# Nanobody substitutions at a helical face of ribonuclease VapC

The surface covered by this nanobody on ribonuclease VapC from Chloroflexota consists mainly of leucine-rich helices, together with neighbouring loops that carry polar and charged side chains.

Target sequence: MTALVDTGFLYATLDKGDKNHQRATSVLAALTDDLLLPTIVLVELTYLLQARLGHAAMRLFIQRLENNPLQFQSITKFDVPRIYEFLDQYADMSLDFVDAAIVTLAERLGIQRILTVDKDFRIIRPRHCEYFEILP

Starting nanobody sequence: QVQLQESGGGLVQAGGSLRLSCAASGSVSRLNEMGWYRQAPGKQRELVAVIFSGGTKYADSVKGRFTISRDNAKNTVYLQMDSLRPEDTAVYYCNAILFLGLDDTYWGQGTQVTVSS

The two are predicted to dock like this:
């Protein structure tokens, strides 16, 4: 099985002081899925790491990515129409661009499981399955 | 909640060999990187060797003499130490990094290696 990870989940695993740290790390310890990192997440994540934990923590994270088997996945221009559709459909909850990109990637790749601490993913209904399986 | 158990240390004459082992147990599914560090009396802990999914890395002082290997089925890392020198005398520590490692770095208690002339 393959799961997509979002910014909040990854940040929670990296910062012991995060209120979701224990929940996020427990999911990682139990899960055997291959993990897929949407590359747009890196911009948000590195910003948060630098802002909250400092530049050295951000550099260490980047250094660790080289040795880690975590796979990267990028959006392409062909995803743009579908991203727009999600943004438009869920405008009333102010769906974030990165979140819309993540759900579009999940749909294109046939992925149902998303690792996130954002409950809003539970509301989104993609074309490829009835609902996302959200962990934690 | 990874536990690391080192073994294989001891007293050996210069030119001899030892093989260190480190078994990881507990929550080991995401164990990314394992390796060996050493600390001689009065000195800072230094990298000896590390093994990860993309390869291995060695300190210059041990290249050609030490070999790191890993048995993924047993979550065990090995350090084969050949052509030992008195300068290799140190406490050797096993190290493991779970996932990306910022706050999930684990250490063993260490095993003494003493190389006599």
């Amino acid at each position: 099985m393959t799961a997509l990870v979002d910014t909040g989940f990854l940040y929670a695993t990296l910062d012991k002081g995060d209120k979701n740290h224990q929940r996020a790390t427990s999911v990682l310890a139990a899960l055997t899925d291959d993990l897929l990192l949407p590359t747009i997440v890196l911009v948000e994540l590195t910003y948060l790491l630098q802002a909250r934990l400092g530049h050295a923590a951000m550099r260490l994270f980047i250094q660790r990515l080289e040795n880690n088997p975590l796979q990267f996945q990028s959006i392409t221009k062909f995803d743009v129409p579908r991203i727009y559709e999600f943004l438009d459909q869920y405008a009333d909850m102010s769906l974030d661009f990165v979140d819309a990109a993540i759900v579009t990637l999940a749909e294109r790749l046939g992925i149902q499981r998303i690792l996130t601490v954002d409950k809003d993913f539970r509301i989104i209904r993609p074309r490829h399955c009835e609902y996302f399986e959200i962990l934690p | 909640q990874v536990q690391l158990q080192e073994s294989g240390g001891g007293l050996v004459q210069a030119g001899g060999s030892l093989r260190l082992s480190c078994a990881a147990s507990g929550s080991v599914s995401r164990l990314n990187e394992m390796g060996w560090y050493r600390q001689a009396p009065g000195k800072q802990r230094e990298l000896v060797a590390v093994i990860f999914s993309g390869g291995t890395k060695y300190a210059d002082s041990v290249k050609g003499r030490f070999t790191i290997s890993r048995d993924n089925a047993k979550n065990t890392v090995y350090l084969q130490m050949d052509s030992l020198r008195p300068e290799d005398t140190a406490v050797y520590y096993c190290n493991a990094i779970l996932f990306l490692g910022l706050d999930d770095t684990y250490w063993g208690q260490g095993t003494q290696v003493t190389v006599s002339s």

All structures and changes in binding described here are computed, and none is measured. Numbering is sequential along each chain and follows no antibody scheme. Each design is made from, and compared with, the best so far, called the reference. All substitutions are in the binder, which initially cannot be placed confidently on the target.

## CDR contacts around target Leu28 and Arg64

With S29Y/G101S, the binder is predicted to bind more tightly. Tyr29 in CDR1 rests against target Thr32, and Ser101 in CDR3 makes a backbone hydrogen bond to target Arg64. Replacing glycine may steady the loop, although the two contributions cannot be separated. This design becomes the reference.

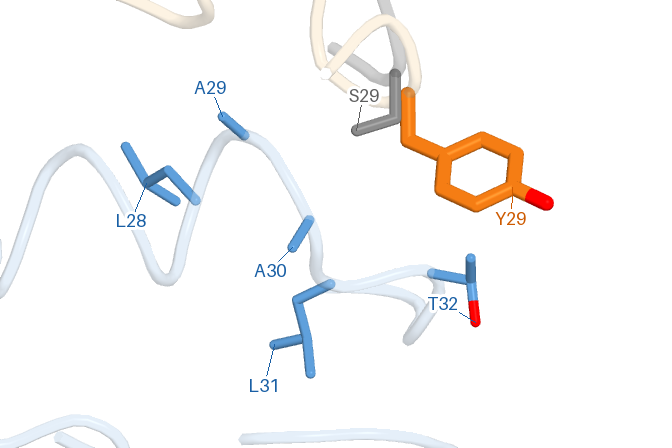
S29Y beside target Leu28 to Thr32, with the old side chain in gray, the new one in orange and target residues in blue. Dashes in these pictures mark polar contacts in a single prediction; the text goes by what most predictions agree on, which may be fewer bonds.

Against the reference, K57A/L100D/S101E ranks far lower for predicted binding. Binder Lys57 only grazes target Asn67, whereas Leu100 lies against target Arg64, Leu65 and Asn68. The variant has no reliable placement, plausibly because two carboxylates are costly to bury on a largely nonpolar surface.

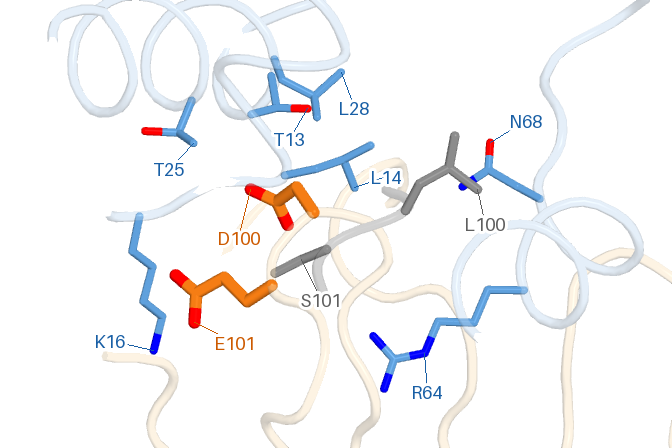
L100D and S101E near target Leu14, Leu28 and Arg64.

For R30V/F52Q, the prediction is looser binding. In the reference, Arg30 touches target Leu28 and Leu35 and hydrogen-bonds to the backbone of Leu31 and Asp33, while Phe52 in CDR2 covers target Asn67. Valine has no side-chain donor and glutamine no ring, so either loss could matter, but the new pose is uncertain.

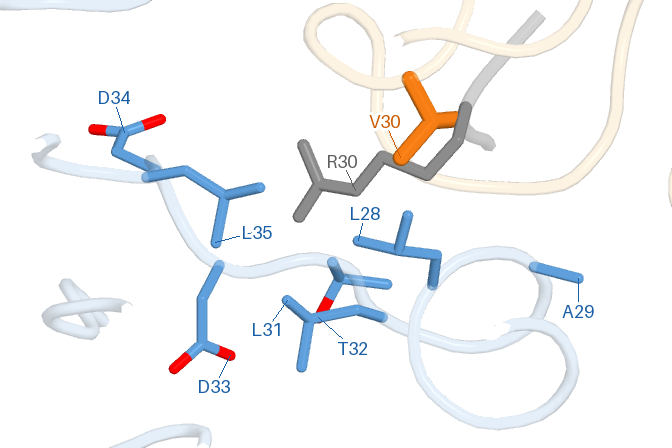
R30V with target Leu28, Leu31, Asp33 and Leu35.

The substitutions F52W/G54T/F99W greatly tighten the modelled grip. Trp52 keeps the contact with target Asn67, and position 54 still has no steady partner. Like the phenylalanine before it, Trp99 meets target Leu28, Leu35 and Asn68, but it trades Leu70 for Pro69 and loses a backbone hydrogen bond to Asn68.

The pose shifts: binder Leu100 reaches target Leu10 and Leu28, Tyr29 moves from target Thr32 to Ala29, and Arg30 gives up its bonds to the target backbone. The larger rings may fill the interface better. All three substitutions are carried forward.

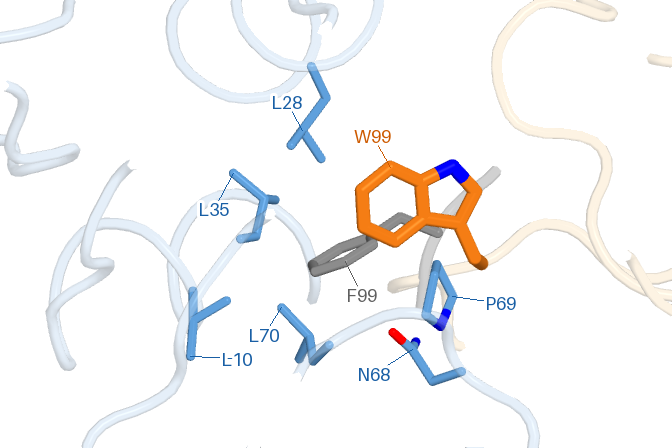
F99W among target Leu28, Leu35, Asn68, Pro69 and Leu70.

## CDR3 and the target's nonpolar helices

With N32G/L100Y/S101G, the binder is expected to bind far less tightly. The substitutions remove Asn32, which hydrogen-bonds to the backbone of target Asn67, and Leu100, which touches target Leu10 and Leu28. No dependable pose emerges. Tyrosine may be too bulky here, and the glycines may slacken both loops.

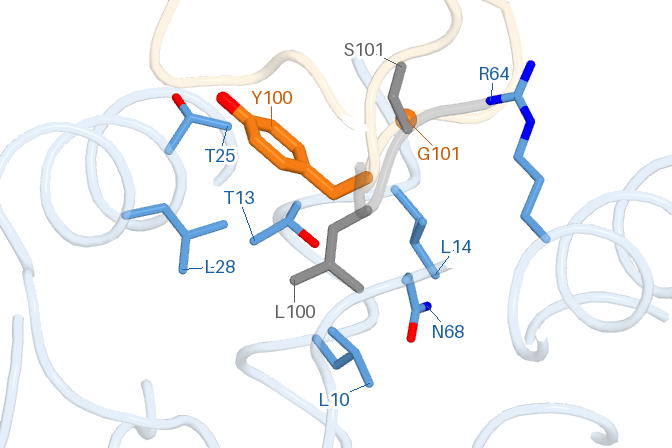
L100Y and S101G near target Leu10, Leu28 and Arg64.

Benchmarked against the reference, Y29F/L102F ranks far lower for computed binding. Phe29 loses the tyrosine's contact with target Ala29. Binder Leu102 sits among target Leu14, Leu60 and Phe61, and phenylalanine additionally reaches Leu49, Leu53 and Ala57. However, the Asn32 hydrogen bond and Leu100's contact with target Leu10 disappear, and the salt bridge to target Lys16 passes from binder Asp103 to Asp104. The larger ring may gain contacts at its neighbours' expense.

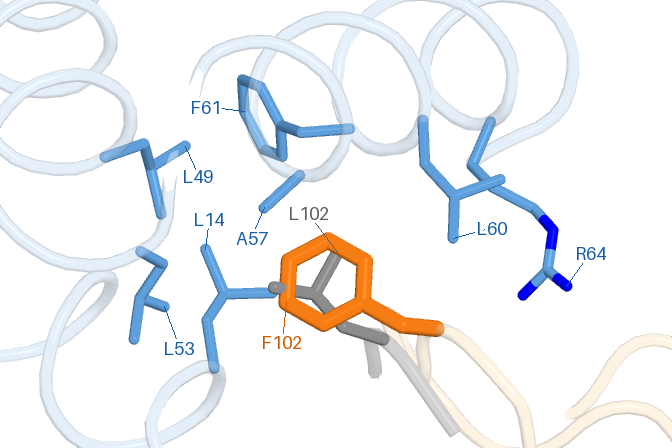
L102F among target Leu14, Leu49, Leu53, Ala57, Leu60 and Phe61.

For L100R/D103N/T105Y, predicted binding is much looser. Arginine puts charge at a leucine-lined site, and asparagine cannot keep the salt bridge from Asp103 to target Lys16. Both seem likelier causes than losing Thr105, which only brushes target Arg64, although the variant cannot be placed with confidence.

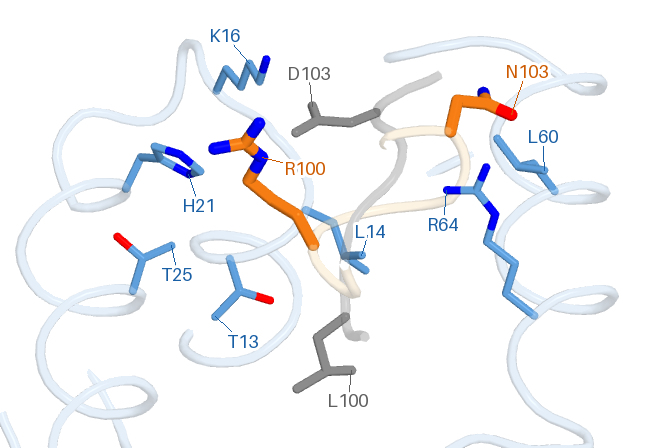
L100R and D103N, laid onto the reference pose, near target Leu14, Lys16 and Arg64.

Introducing R30P/L102I greatly loosens the predicted grip. Pro30 rests on target Leu28, which arginine only skims in this reference. Ile102 keeps target Leu60 and Phe61 but loses Leu14. Binder Trp99 and Leu100 rearrange their contacts, and the Asn32 hydrogen bond is lost. Proline may distort CDR1, or isoleucine's branch near the backbone may fit poorly.

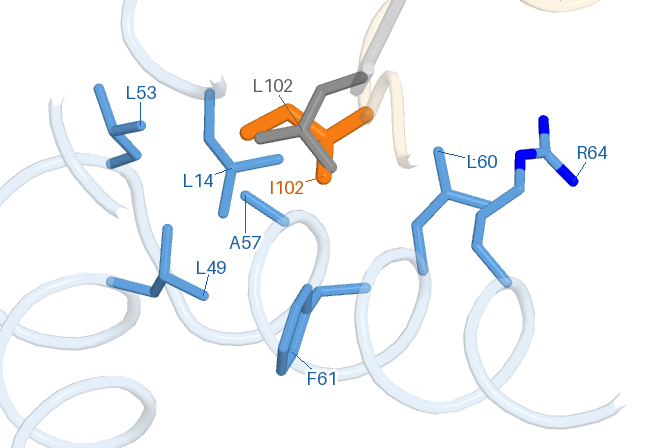
L102I with target Leu14, Leu60 and Phe61.

With W52Y/W99F, the modelled binder holds far less tightly. Tyr52 still meets target Asn67, and Phe99 recovers target Leu70 and the backbone bond to Asn68. Yet the pose shifts, taking binder Leu100 off target Leu10 and Leu28. This suggests that one or both tryptophans help seat CDR3.

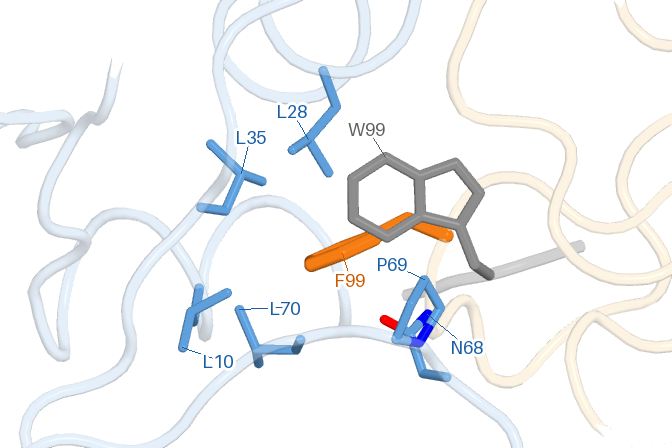
W99F with target Leu28, Leu35, Asn68 and Leu70.

Relative to the reference, I97A/L100R ranks far lower for predicted binding. Alanine shortens a side chain that lies against target Arg64, and arginine again replaces the leucine facing target Leu10 and Leu28. The pose is unresolved, but the result is consistent with charge being unwelcome at position 100.

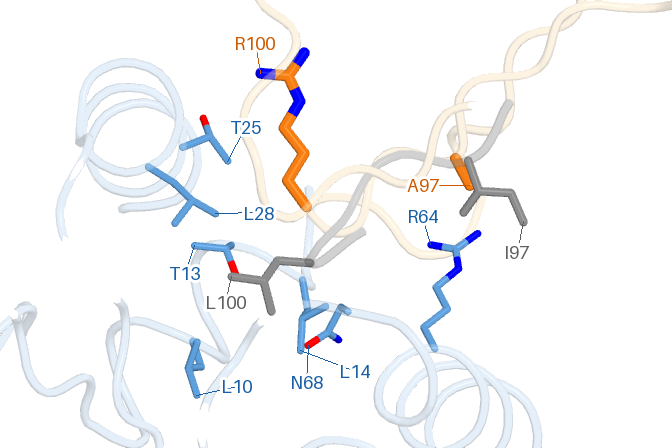
L100R and I97A near target Leu10, Leu28 and Arg64.

## Target Thr25, Asn67 and the surface between them

For S101Y/T105G, the prediction is tighter binding. Tyr101 keeps the backbone bond to target Arg64 and adds packing against Thr25, while Gly105 gives up a marginal contact with Arg64. Binder Arg30 regains its bonds to target Leu31 and Asp33, and Tyr29 reaches target Leu28. These gains appear to outweigh losses made by Asn32, Trp99 and Leu100 at target Asn67, Pro69 and Leu10, respectively. This design becomes the reference.

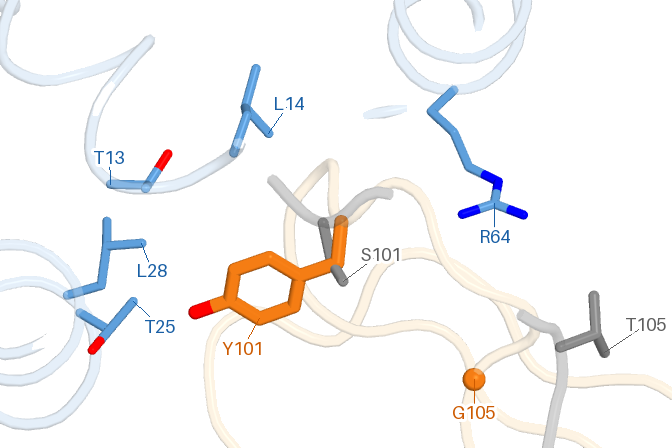
S101Y and T105G with target Thr25, Leu28 and Arg64.

The change S53R/T54K/L102S greatly weakens the computed grip. Arg53 gains target Pro69, but Lys54 loses the hydrogen bond that Thr54 now makes to target Asn67. Ser102 retains only target Leu60, and the binder's Thr25 contact and Lys16 salt bridge vanish. A small polar residue probably leaves the nonpolar pocket underfilled.

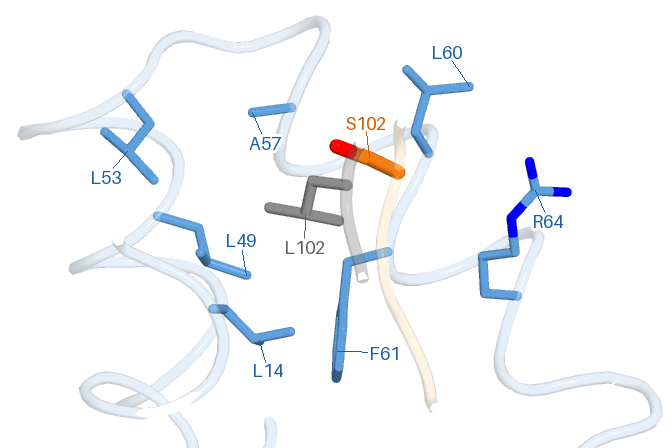
L102S with target Leu14, Leu60 and Phe61.

With Y29F/W52Q/L102V, the binder is predicted to bind much less tightly. Phe29 adds target Thr25, which Tyr101 loses, and Gln52 hydrogen-bonds to target Asn67. Val102 exchanges target Leu14 for Ala57. New polar contacts apparently cannot offset the loss of the tryptophan ring, the leucine's reach or the tyrosine hydroxyl.

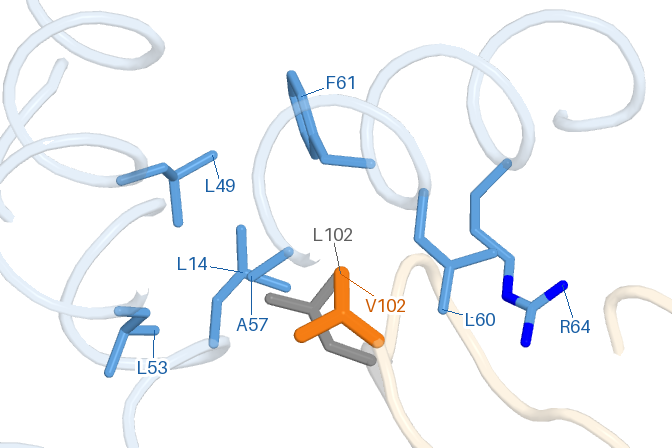
L102V with target Leu14, Ala57, Leu60 and Phe61.

Compared with the reference, I97V/L102N ranks lower for modelled binding. Val97 still touches target Arg64, while Asn102 swaps target Leu14 for Ala57, and contacts with target Leu70 and Thr25 are lost. A new salt bridge from binder Glu33 to target Arg64 may soften the cost of placing an amide among nonpolar residues.

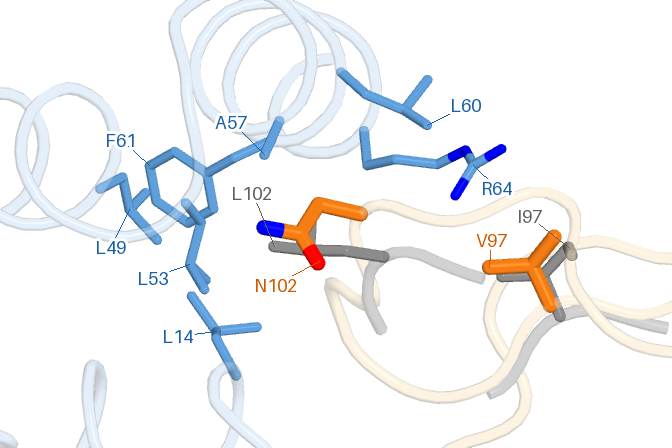
L102N and I97V near target Leu14, Leu60, Phe61 and Arg64.

For R30D/N32L, much looser binding is expected. In the reference, Arg30 hydrogen-bonds to the target backbone at Leu31 and Asp33, and Asn32 does so at Arg64. Neither replacement side chain can donate such bonds, which may explain why no reliable pose is found.

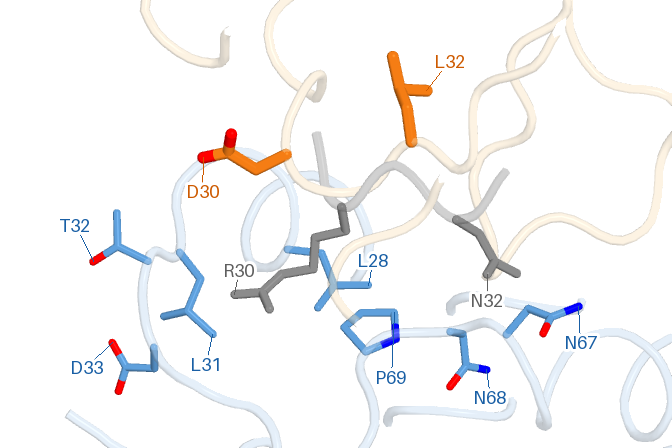
R30D and N32L near target Leu31, Asp33, Asn67 and Asn68.

Applying W52F/Y101S loosens the predicted grip. Phe52 still covers target Asn67, and Ser101 keeps the backbone bond to target Arg64 but no longer reaches Thr25. Binder Trp99 also loses target Leu70. Reduced aromatic surface at either substituted position could be responsible.

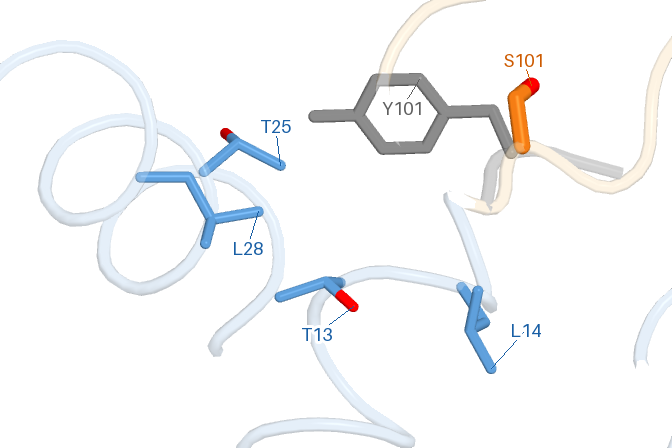
Y101S with target Thr13, Leu14, Thr25 and Leu28.

## The interface as a whole

The best design carries S29Y/F52W/G54T/F99W/G101Y/T105G. It ranks far above the start for predicted binding, and its interface is modelled with confidence.

Final sequence: QVQLQESGGGLVQAGGSLRLSCAASGSVYRLNEMGWYRQAPGKQRELVAVIWSTGTKYADSVKGRFTISRDNAKNTVYLQMDSLRPEDTAVYYCNAILWLYLDDGYWGQGTQVTVSS

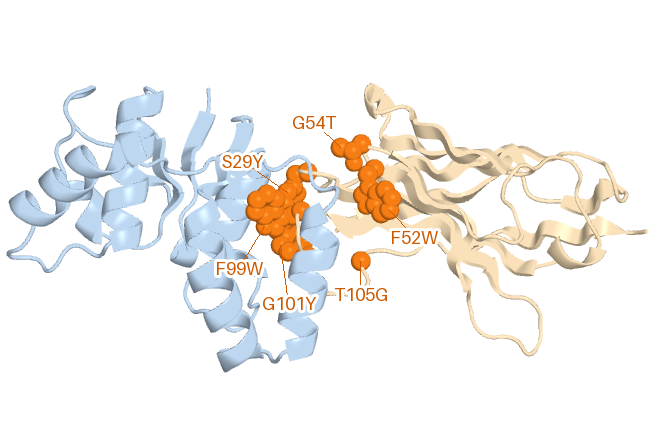
The final complex, with the target in pale blue, the binder in pale orange and side chains that differ from the start as orange spheres.

The predictions favor a largely nonpolar CDR3: Trp99 against target Leu10, Leu28, Leu35 and Leu70; Leu100 against Phe61, Arg64, Leu65 and Asn68; Tyr101 on Thr25; and Leu102 among Leu14, Leu60 and Phe61. Around it they favor aromatic residues at binder positions 29 and 52, hydrogen-bonding side chains at 30, 32 and 54, and Asp103 paired with target Lys16.

They disfavor designs with charge or tyrosine at position 100, smaller residues in place of the tryptophans, or any tested replacement of Arg30 or Leu102. Because every design combines substitutions, these preferences are inferences, but they suggest that a side chain's fit matters more than how many target residues it touches.